Designing a Nanobody Against the Ribosomal Silencing Factor RsfS

The target was RsfS from Sulfobacillus sp. hq2, a member of a protein family that keeps ribosomal subunits from joining. Its site consisted of neighboring helices, bearing both hydrophobic and charged side chains, and an adjacent loop. All structures and binding outcomes described here came from computation rather than measurement.

Target sequence: MISREKFHIVREECVIPESSREWAALAAHVAEEKKGEHVVVLDMREVTLVADYFVIVSGHTTIQVAALAEHIEDAMKAAGVSLLHKVGGDKSHWILLDYGAVVVHIFTEEERRYYDLERLWGDADIVTFS

Starting nanobody sequence: DVQLVESGGGLVQPGGSLRLSCAASESILSDYAMAWYRQGPGEQRELVAVIVSERLMMYADSVKGRFTISRDNAKNMVYLLMSNLRPEDTAVYYCNRNPDSPWGQGTQVTVSS

This is the structural model for those sequences.
Amino acid sequence: MISREKFHIVREECVIPESSREWAALAAHVAEEKKGEHVVVLDMREVTLVADYFVIVSGHTTIQVAALAEHIEDAMKAAGVSLLHKVGGDKSHWILLDYGAVVVHIFTEEERRYYDLERLWGDADIVTFS
Amino acid sequence: DVQLVESGGGLVQPGGSLRLSCAASESILSDYAMAWYRQGPGEQRELVAVIVSERLMMYADSVKGRFTISRDNAKNMVYLLMSNLRPEDTAVYYCNRNPDSPWGQGTQVTVSS
């Protein structure tokens, strides 16, 4: 049974994002472009009132985690999306970027405990972009 | 501080084309998103196009399909190819990384018959 299809971002020309879903797509795209691993977007709208989407990505090291965060921040800022709150920085195993409707979580692979986080929000739908 | 210099503006008839250039003083452009903005007479500056990577470009609804953003990292250049120009595209055009970075002088585009 084929339950899910894998999408590759080869080249995209799209509209500047104005919705939380489009903000999440931008963050996920940047994470993939910058070699982030296990990029997942979760639809949280039926799960919590805090955010519409979570974007989750892993890096190999705290250096890569910081670099992923920097590149995501840069792209979101260029697209006119304001960062409300940041938790973590250099040497952090977990960085959180809070854009309000979208929250980006960047972990070292070990810190992520991928199974545990997805289990905590197991009712959230995985979002695919096309 | 990276210095950005816009050029390539001018007077053009409706339906015409222009290519704007943004020259950077350093090679840092390849690591960061770059954007074009414009400010029409009596208007606030608005975001027109963003190049996030060689694989992701984004446009305001009003210009999508007519404008193309690109860059040449070897030359430290960002471009905006504008086609099928309309009088409402008349503005000073600026390139920048984001709204918080210092602005250059911009380049005037005037679309008039």
């Amino acid at each position: 049974m084929i339950s899910r299809e894998k999408f590759h971002i080869v080249r995209e020309e799209c509209v500047i994002p104005e919705s939380s879903r489009e903000w999440a797509a931008l963050a996920a795209h940047v994470a993939e472009e910058k070699k982030g691993e296990h990029v997942v977007v979760l639809d949280m709208r039926e799960v919590t009132l805090v955010a519409d989407y979570f974007v989750i990505v892993s890096g190999h090291t705290t250096i890569q985690v910081a670099a992923l965060a920097e590149h995501i921040e840069d792209a979101m800022k260029a697209a006119g999306v304001s960062l409300l709150h940041k938790v973590g920085g250099d040497k952090s195993h977990w960085i959180l970027l809070d854009y309000g409707a979208v929250v980006v979580h960047i972990f070292t692979e070990e810190e992520r405990r991928y199974y545990d986080l997805e289990r905590l929000w197991g009712d959230a739908d995985i979002v695919t972009f096309s | 501080d990276v210095q950005l210099v816009e050029s390539g503006g001018g007077l053009v008839q409706p339906g015409g084309s222009l290519r704007l250039s943004c020259a950077a003083s350093e090679s840092i452009l390849s690591d960061y998103a770059m954007a074009w903005y414009r400010q029409g007479p009596g208007e606030q500056r608005e975001l027109v196009a963003v190049i996030v990577s060689e694989r992701l470009m984004m446009y305001a609804d009003s210009v999508k399909g007519r404008f193309t953003i690109s860059r040449d990292n070897a030359k430290n250049m960002v471009y905006l190819l504008m086609s099928n120009l309309r009088p409402e595209d008349t503005a000073v055009y600026y390139c920048n990384r984001n709204p918080d970075s210092p602005w250059g002088q911009g380049t005037q585009v005037t679309v008039s018959s």

Residues are numbered sequentially along each chain, without an antibody numbering scheme. In the starting model, the binder's CDR2 lay against one target helix, around Leu26, His29 and Glu33, and paired its backbone with the loop at Cys14 and Ile16. CDR1 and CDR3 met another target helix at His71, Asp74 and Lys77. Each variant was made by mutating the current lead, the best design up to that point, and was compared with it.

The first variant combined Asp31→Tyr, Ser53→Asn, Leu56→Thr and Asn98→Phe, and the predicted consequence was greatly weakened binding. In the starting design, these positions had contacted the target's His71, Glu33, Glu12 and His29, and Lys77, respectively. The variant could not be placed reliably on the target, so the loss could not be traced to any one mutation.

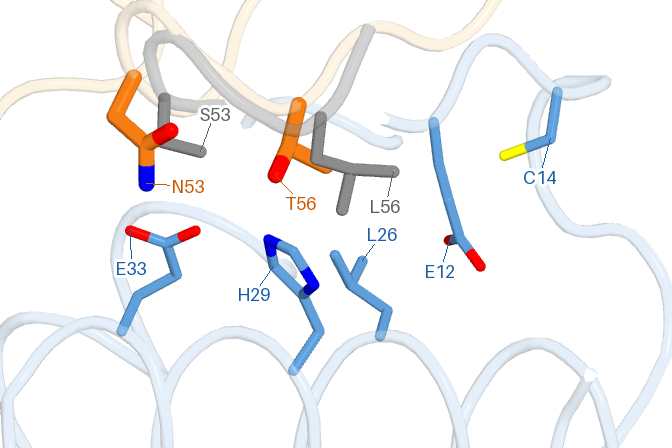
Leu56→Thr and Ser53→Asn laid onto the earlier pose near target Glu12, His29 and Glu33, with old side chains gray, new ones orange and target residues blue. In every panel, a dashed line is a polar contact in that particular model; the text goes by what most predictions agree on, which may be fewer bonds.

In the model, Asp31→Lys, Ser53→His, Met57→His and Asp100→Trp appeared to leave the binder worse at binding the target. Met57 had rested against the target's Arg11 and Glu13, and Asp100 had formed a salt bridge with its Lys77, which tryptophan cannot do. No dependable pose emerged to show which change mattered, and the starting design remained the current lead.

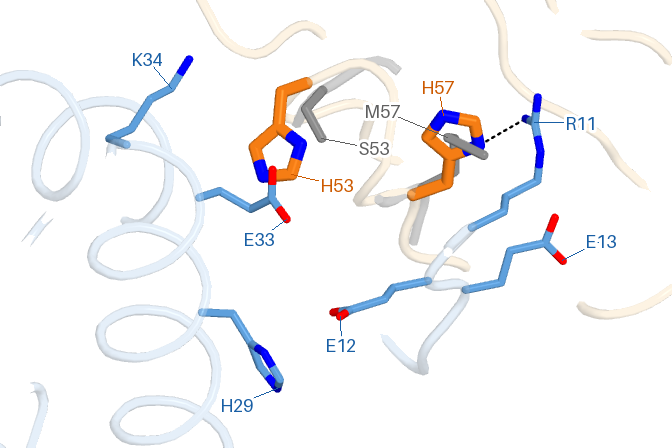
Met57→His and Ser53→His, shown with target Arg11, Glu12, Glu13, His29 and Glu33.

Set against the current lead, Tyr32→Trp with Val50→Leu was predicted to be stronger. In CDR1, Trp32 gave up the tyrosine's hydrogen bond to target Glu70 and instead lay against both Glu70 and Asp74. In CDR2, Val50 had packed against target Ile16 and Ala78, whereas Leu50 only grazed Ala75, Ala78 and Ala79. The binder shifted, losing some loop contacts, while its framework Tyr37 gained a hydrogen bond to the backbone of target Ala78 and its Leu56 reached target Val30. The shift also brought binder Arg55 near the like charge of target Lys35. The reseating may have mattered more than either side chain, and both mutations were carried forward.

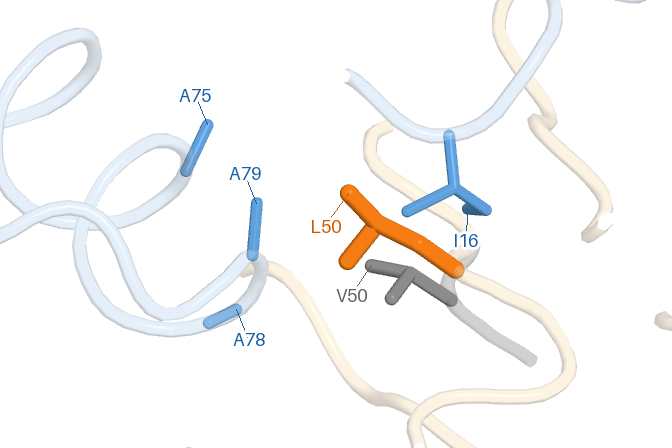
Val50→Leu, shown with target Ile16, Ala75, Ala78 and Ala79.

The binder with Ala33→Val, Leu50→Phe, Arg55→Glu and Met57→Arg was a far weaker predicted hit than the current lead. Ala33 had hydrogen-bonded through its backbone to target Asp74, and Arg55 had formed a salt bridge with target Glu33. Crowding at positions 33 and 50, or an acid facing Glu33, could have been responsible, but the variant's placement was too uncertain to tell.

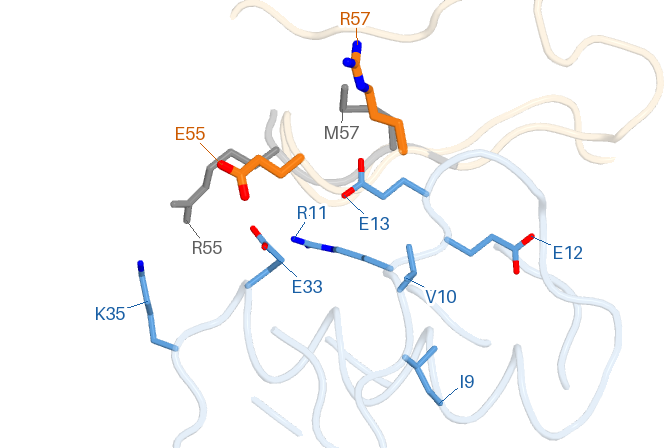
Arg55→Glu and Met57→Arg, shown with target Ile9 through Glu13, Glu33 and Lys35.

Arg55→Asn alone produced tighter modelled binding than the current lead. The arginine had packed against target Ile9 and paired with Glu33, but it had also sat close to Lys35. The shorter, neutral asparagine merely brushed Val10, Arg11 and Glu33, and the pose shifted again. A long, positive side chain here apparently cost more than its salt bridge returned. This variant became the current lead.

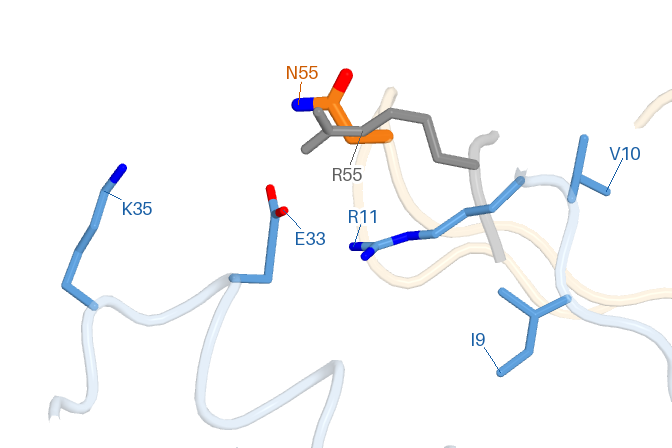
Arg55→Asn, shown with target Ile9, Val10, Arg11, Glu33 and Lys35.

The computed outcome of Asn98→Asp, in CDR3, was a less stable complex. The asparagine had packed against target Lys77, and the aspartate kept that contact and added a salt bridge to it. The contacts therefore did not explain the result, although in general an exposed ion pair may fail to repay the cost of removing water from its charges. Asn98 was retained.

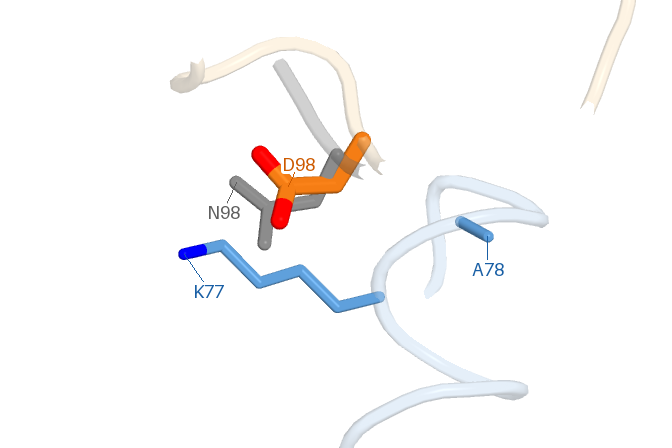
Asn98→Asp, shown with target Lys77 and Ala78.

Met58→Phe, in CDR2, had the predicted consequence of strengthening binding. In the current lead, the methionine packed only against target Leu26. The phenylalanine kept that contact and also reached Cys14, Val15 and His29, while binder Pro99 settled against target Ala78. The broad, rigid ring probably filled the largely hydrophobic space between loop and helix better than the flexible methionine had. Phe58 was carried forward.

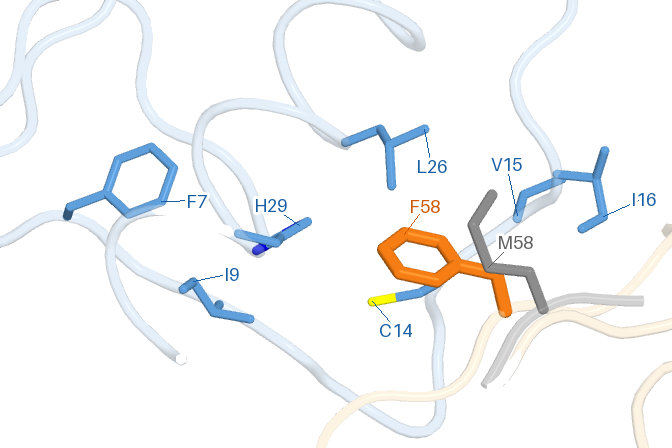
Met58→Phe, shown with target Cys14, Val15, Ile16, Leu26 and His29.

In the model, Met57→Thr appeared to leave the binder no better or worse at binding the target. Both residues made only glancing contact with target Cys14, which suggested that this side chain contributed little in the shifted pose. The current lead kept its methionine.

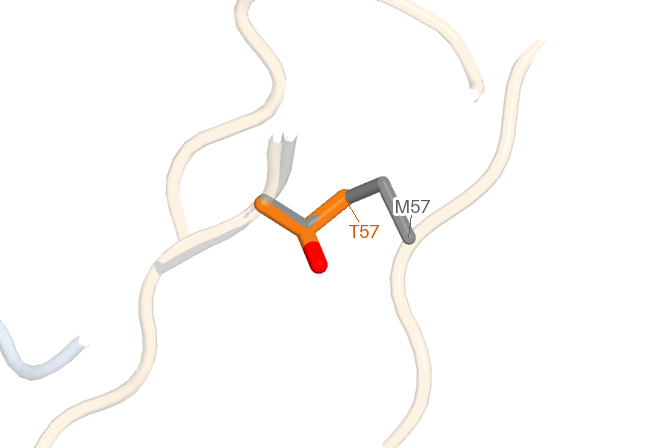
Met57→Thr, with no target residue close enough to be drawn.

Against the current lead, the reversion Asn55→Arg was computed to be weaker. The asparagine had lightly touched target Arg11 and Glu33. The restored arginine approached the positive Lys35 without recovering its salt bridge to Glu33, so repulsion may have contributed. Asn55 stayed.

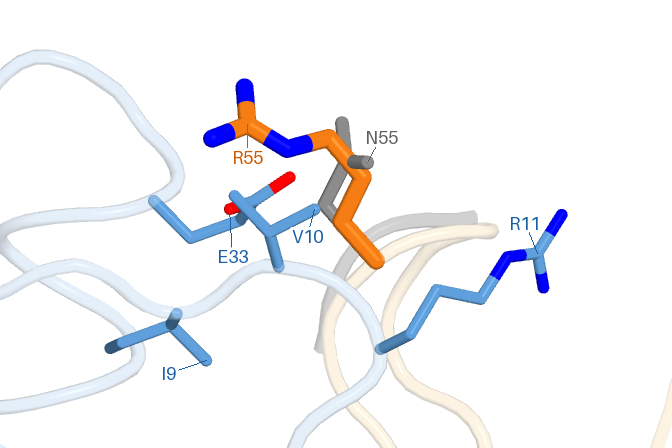
Asn55→Arg, shown with target Ile9, Val10, Arg11 and Glu33.

The binder with both Asn55→Arg and Pro99→Ile was a much weaker predicted hit, and it adopted a different pose. Arg55 now formed a salt bridge with the target's Asp98 and hydrogen bonds to the target backbone at Val50 and Gly100. Where Pro99 had rested on target Ala78, Ile99 met Glu110, Glu111 and Tyr114. Losing the proline's rigidity may have helped dislodge the binder, though that mutation was not tested alone. The new contacts evidently did not compensate for leaving the site.

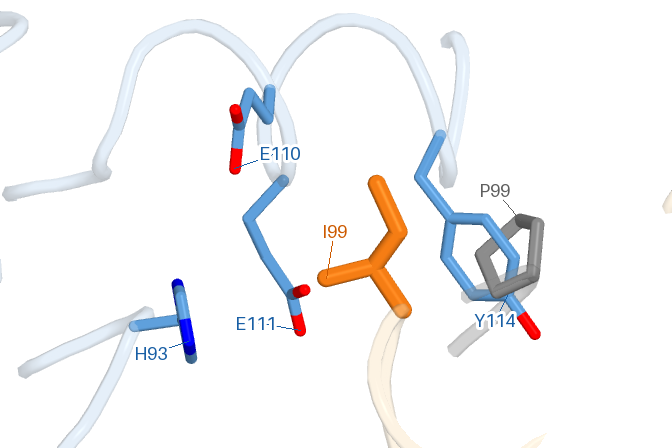
Pro99→Ile, with the old binder laid onto the new pose, shown with target His93, Glu110, Glu111 and Tyr114.

Together, Trp32→Lys, Ser53→Arg, Met57→Tyr and Arg97→Tyr produced far looser predicted binding than the current lead. Trp32 and Met57 had been at the margin of the interface, but Ser53 had hydrogen-bonded to target Glu33 and Arg97 had formed a salt bridge with target Asp74. Losing that ion pair was a plausible cause, although the model found no trustworthy pose in which to examine it.

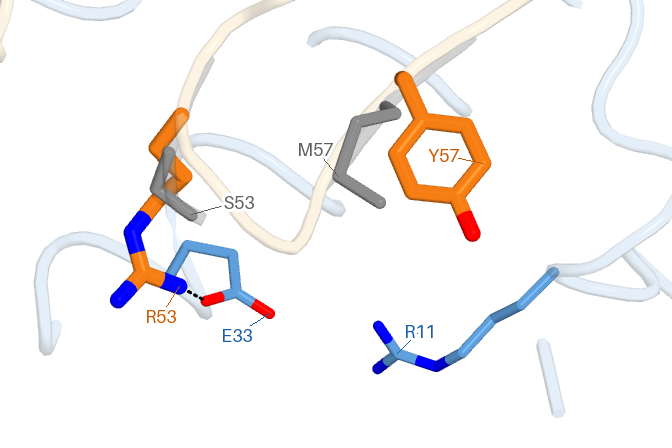
Ser53→Arg and Met57→Tyr, shown with target Arg11 and Glu33.

The computed outcome of Ser53→Met, Met57→Thr, Tyr59→Leu and Asp100→Asn was a more stable complex. Met53 gave up the serine's hydrogen bond but lay along target Glu33 and extended to Lys34 and His71, spanning the two helices. Thr57 still only skimmed target Cys14, and Leu59 preserved the backbone hydrogen bonds to Cys14 and Ile16. Asn100 lost the salt bridge to target Lys77 and made no lasting contact. Methionine can pack against the hydrocarbon stems of charged side chains, which made Met53 an attractive explanation, but its effect was not isolated. All four mutations passed into the current lead.

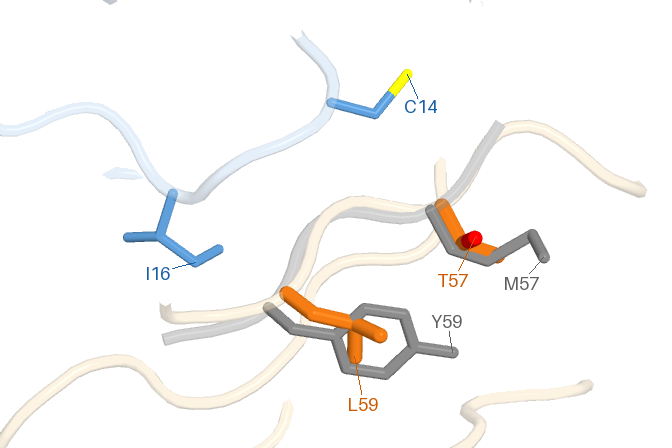
Tyr59→Leu and Met57→Thr, shown with target Cys14 and Ile16.

The predicted consequence of Leu50→Trp, Met53→Arg, Phe58→Tyr and Arg97→Lys was sharply weakened binding. The mutations put a bulky ring where Leu50 had grazed a hydrophobic patch, a positive charge where Met53 had met target Lys34, and a hydroxyl on the well-packed Phe58. They also shortened the partner of target Asp74. Any of these might have been harmful, and no reliable structure distinguished among them.

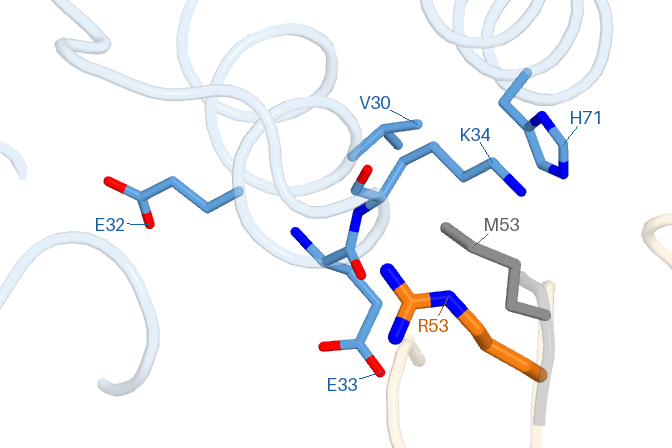
Met53→Arg laid onto the earlier pose, shown with target Val30, Glu33, Lys34 and His71.

In the model, Met53→Tyr, Leu56→Thr, Leu59→Asp and Arg97→Phe appeared to leave the binder much worse at binding the target. Leu56 had covered the target's His29, Val30 and Glu33, a surface that the smaller threonine would probably cover less well, and phenylalanine could not replace the salt bridge to Asp74. These remained inferences, because the variant had no well-defined position on the target.

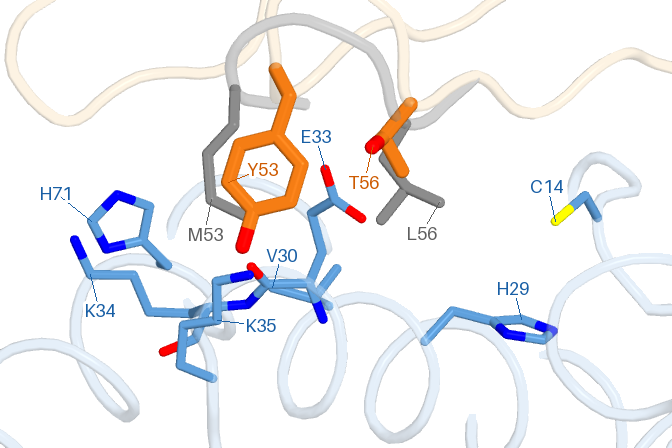
Met53→Tyr and Leu56→Thr laid onto the earlier pose, shown with target His29, Val30, Glu33, Lys34 and His71.

Compared with the current lead, Met53→Gln, Leu56→His, Thr57→Tyr and Arg97→His was predicted to be far weaker. Two hydrophobic residues facing the target helix from His29 to Lys34 became polar, and the partner of target Asp74 became shorter and mostly uncharged. Again the pose was uncertain, and the individual effects could not be separated.

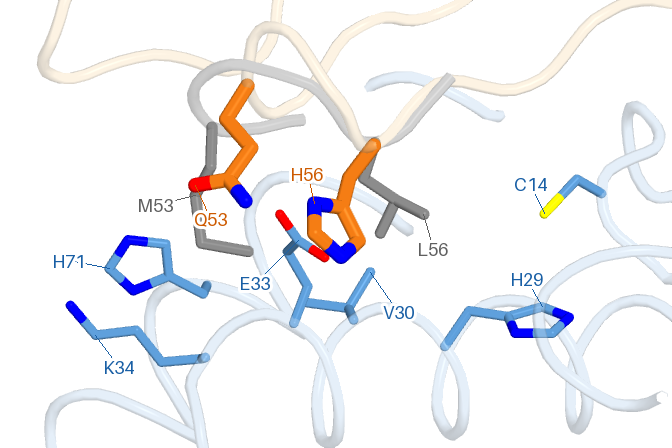
Met53→Gln and Leu56→His laid onto the earlier pose, shown with target His29, Val30, Glu33, Lys34 and His71.

The binder with Asn55→Arg, now in the background containing Met53, was a far weaker predicted hit than the current lead. Both asparagine and arginine made only faint contact with target Glu33, so the contacts did not account for the loss. Arginine was thus disfavored here even without an evident approach to Lys35, suggesting that repulsion was not the whole explanation.

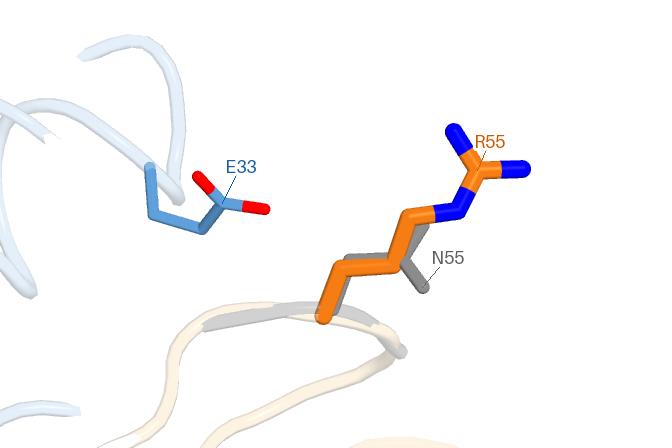
Asn55→Arg, shown with target Glu33.

The best design overall carried Tyr32→Trp, Val50→Leu, Ser53→Met, Arg55→Asn, Met57→Thr, Met58→Phe, Tyr59→Leu and Asp100→Asn. It was predicted to bind far better than the starting nanobody, and its interface was modelled with confidence.

Final nanobody sequence: DVQLVESGGGLVQPGGSLRLSCAASESILSDWAMAWYRQGPGEQRELVALIVMENLTFLADSVKGRFTISRDNAKNMVYLLMSNLRPEDTAVYYCNRNPNSPWGQGTQVTVSS

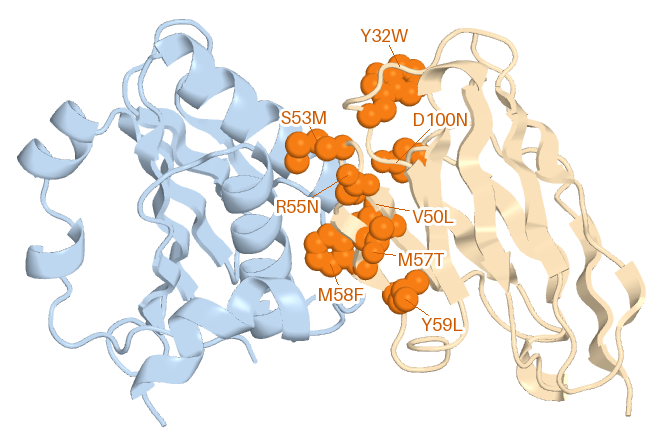
The whole final complex, with the target pale blue, the binder pale orange and the side chains that differ from the start as orange spheres.

For this target, the predictions favored a hydrophobic CDR2 face edged with hydrogen bonds. The clearest single-mutation evidence supported phenylalanine at binder position 58, between the target's Cys14 loop and Leu26 and His29, and a small, neutral asparagine at 55. Val52, Met53 and Leu56 supplied nonpolar packing along the target helix from His29 to Lys34. Position 59 contributed backbone hydrogen bonds with either tyrosine or leucine, and position 57 accepted methionine or threonine.

On the other target helix, the favored design kept binder Ala33 and Arg97 at Asp74, neutral Asn98 at Lys77, Tyr37 and Pro99 at Ala78, and Leu47 at Ala79. Every variant that replaced Arg97, or made position 56 polar or position 50 aromatic, fared far worse, though always alongside other mutations. The predictions argued most directly against arginine at 55 and aspartate at 98, and so against adding a charge merely because an opposite charge lay nearby.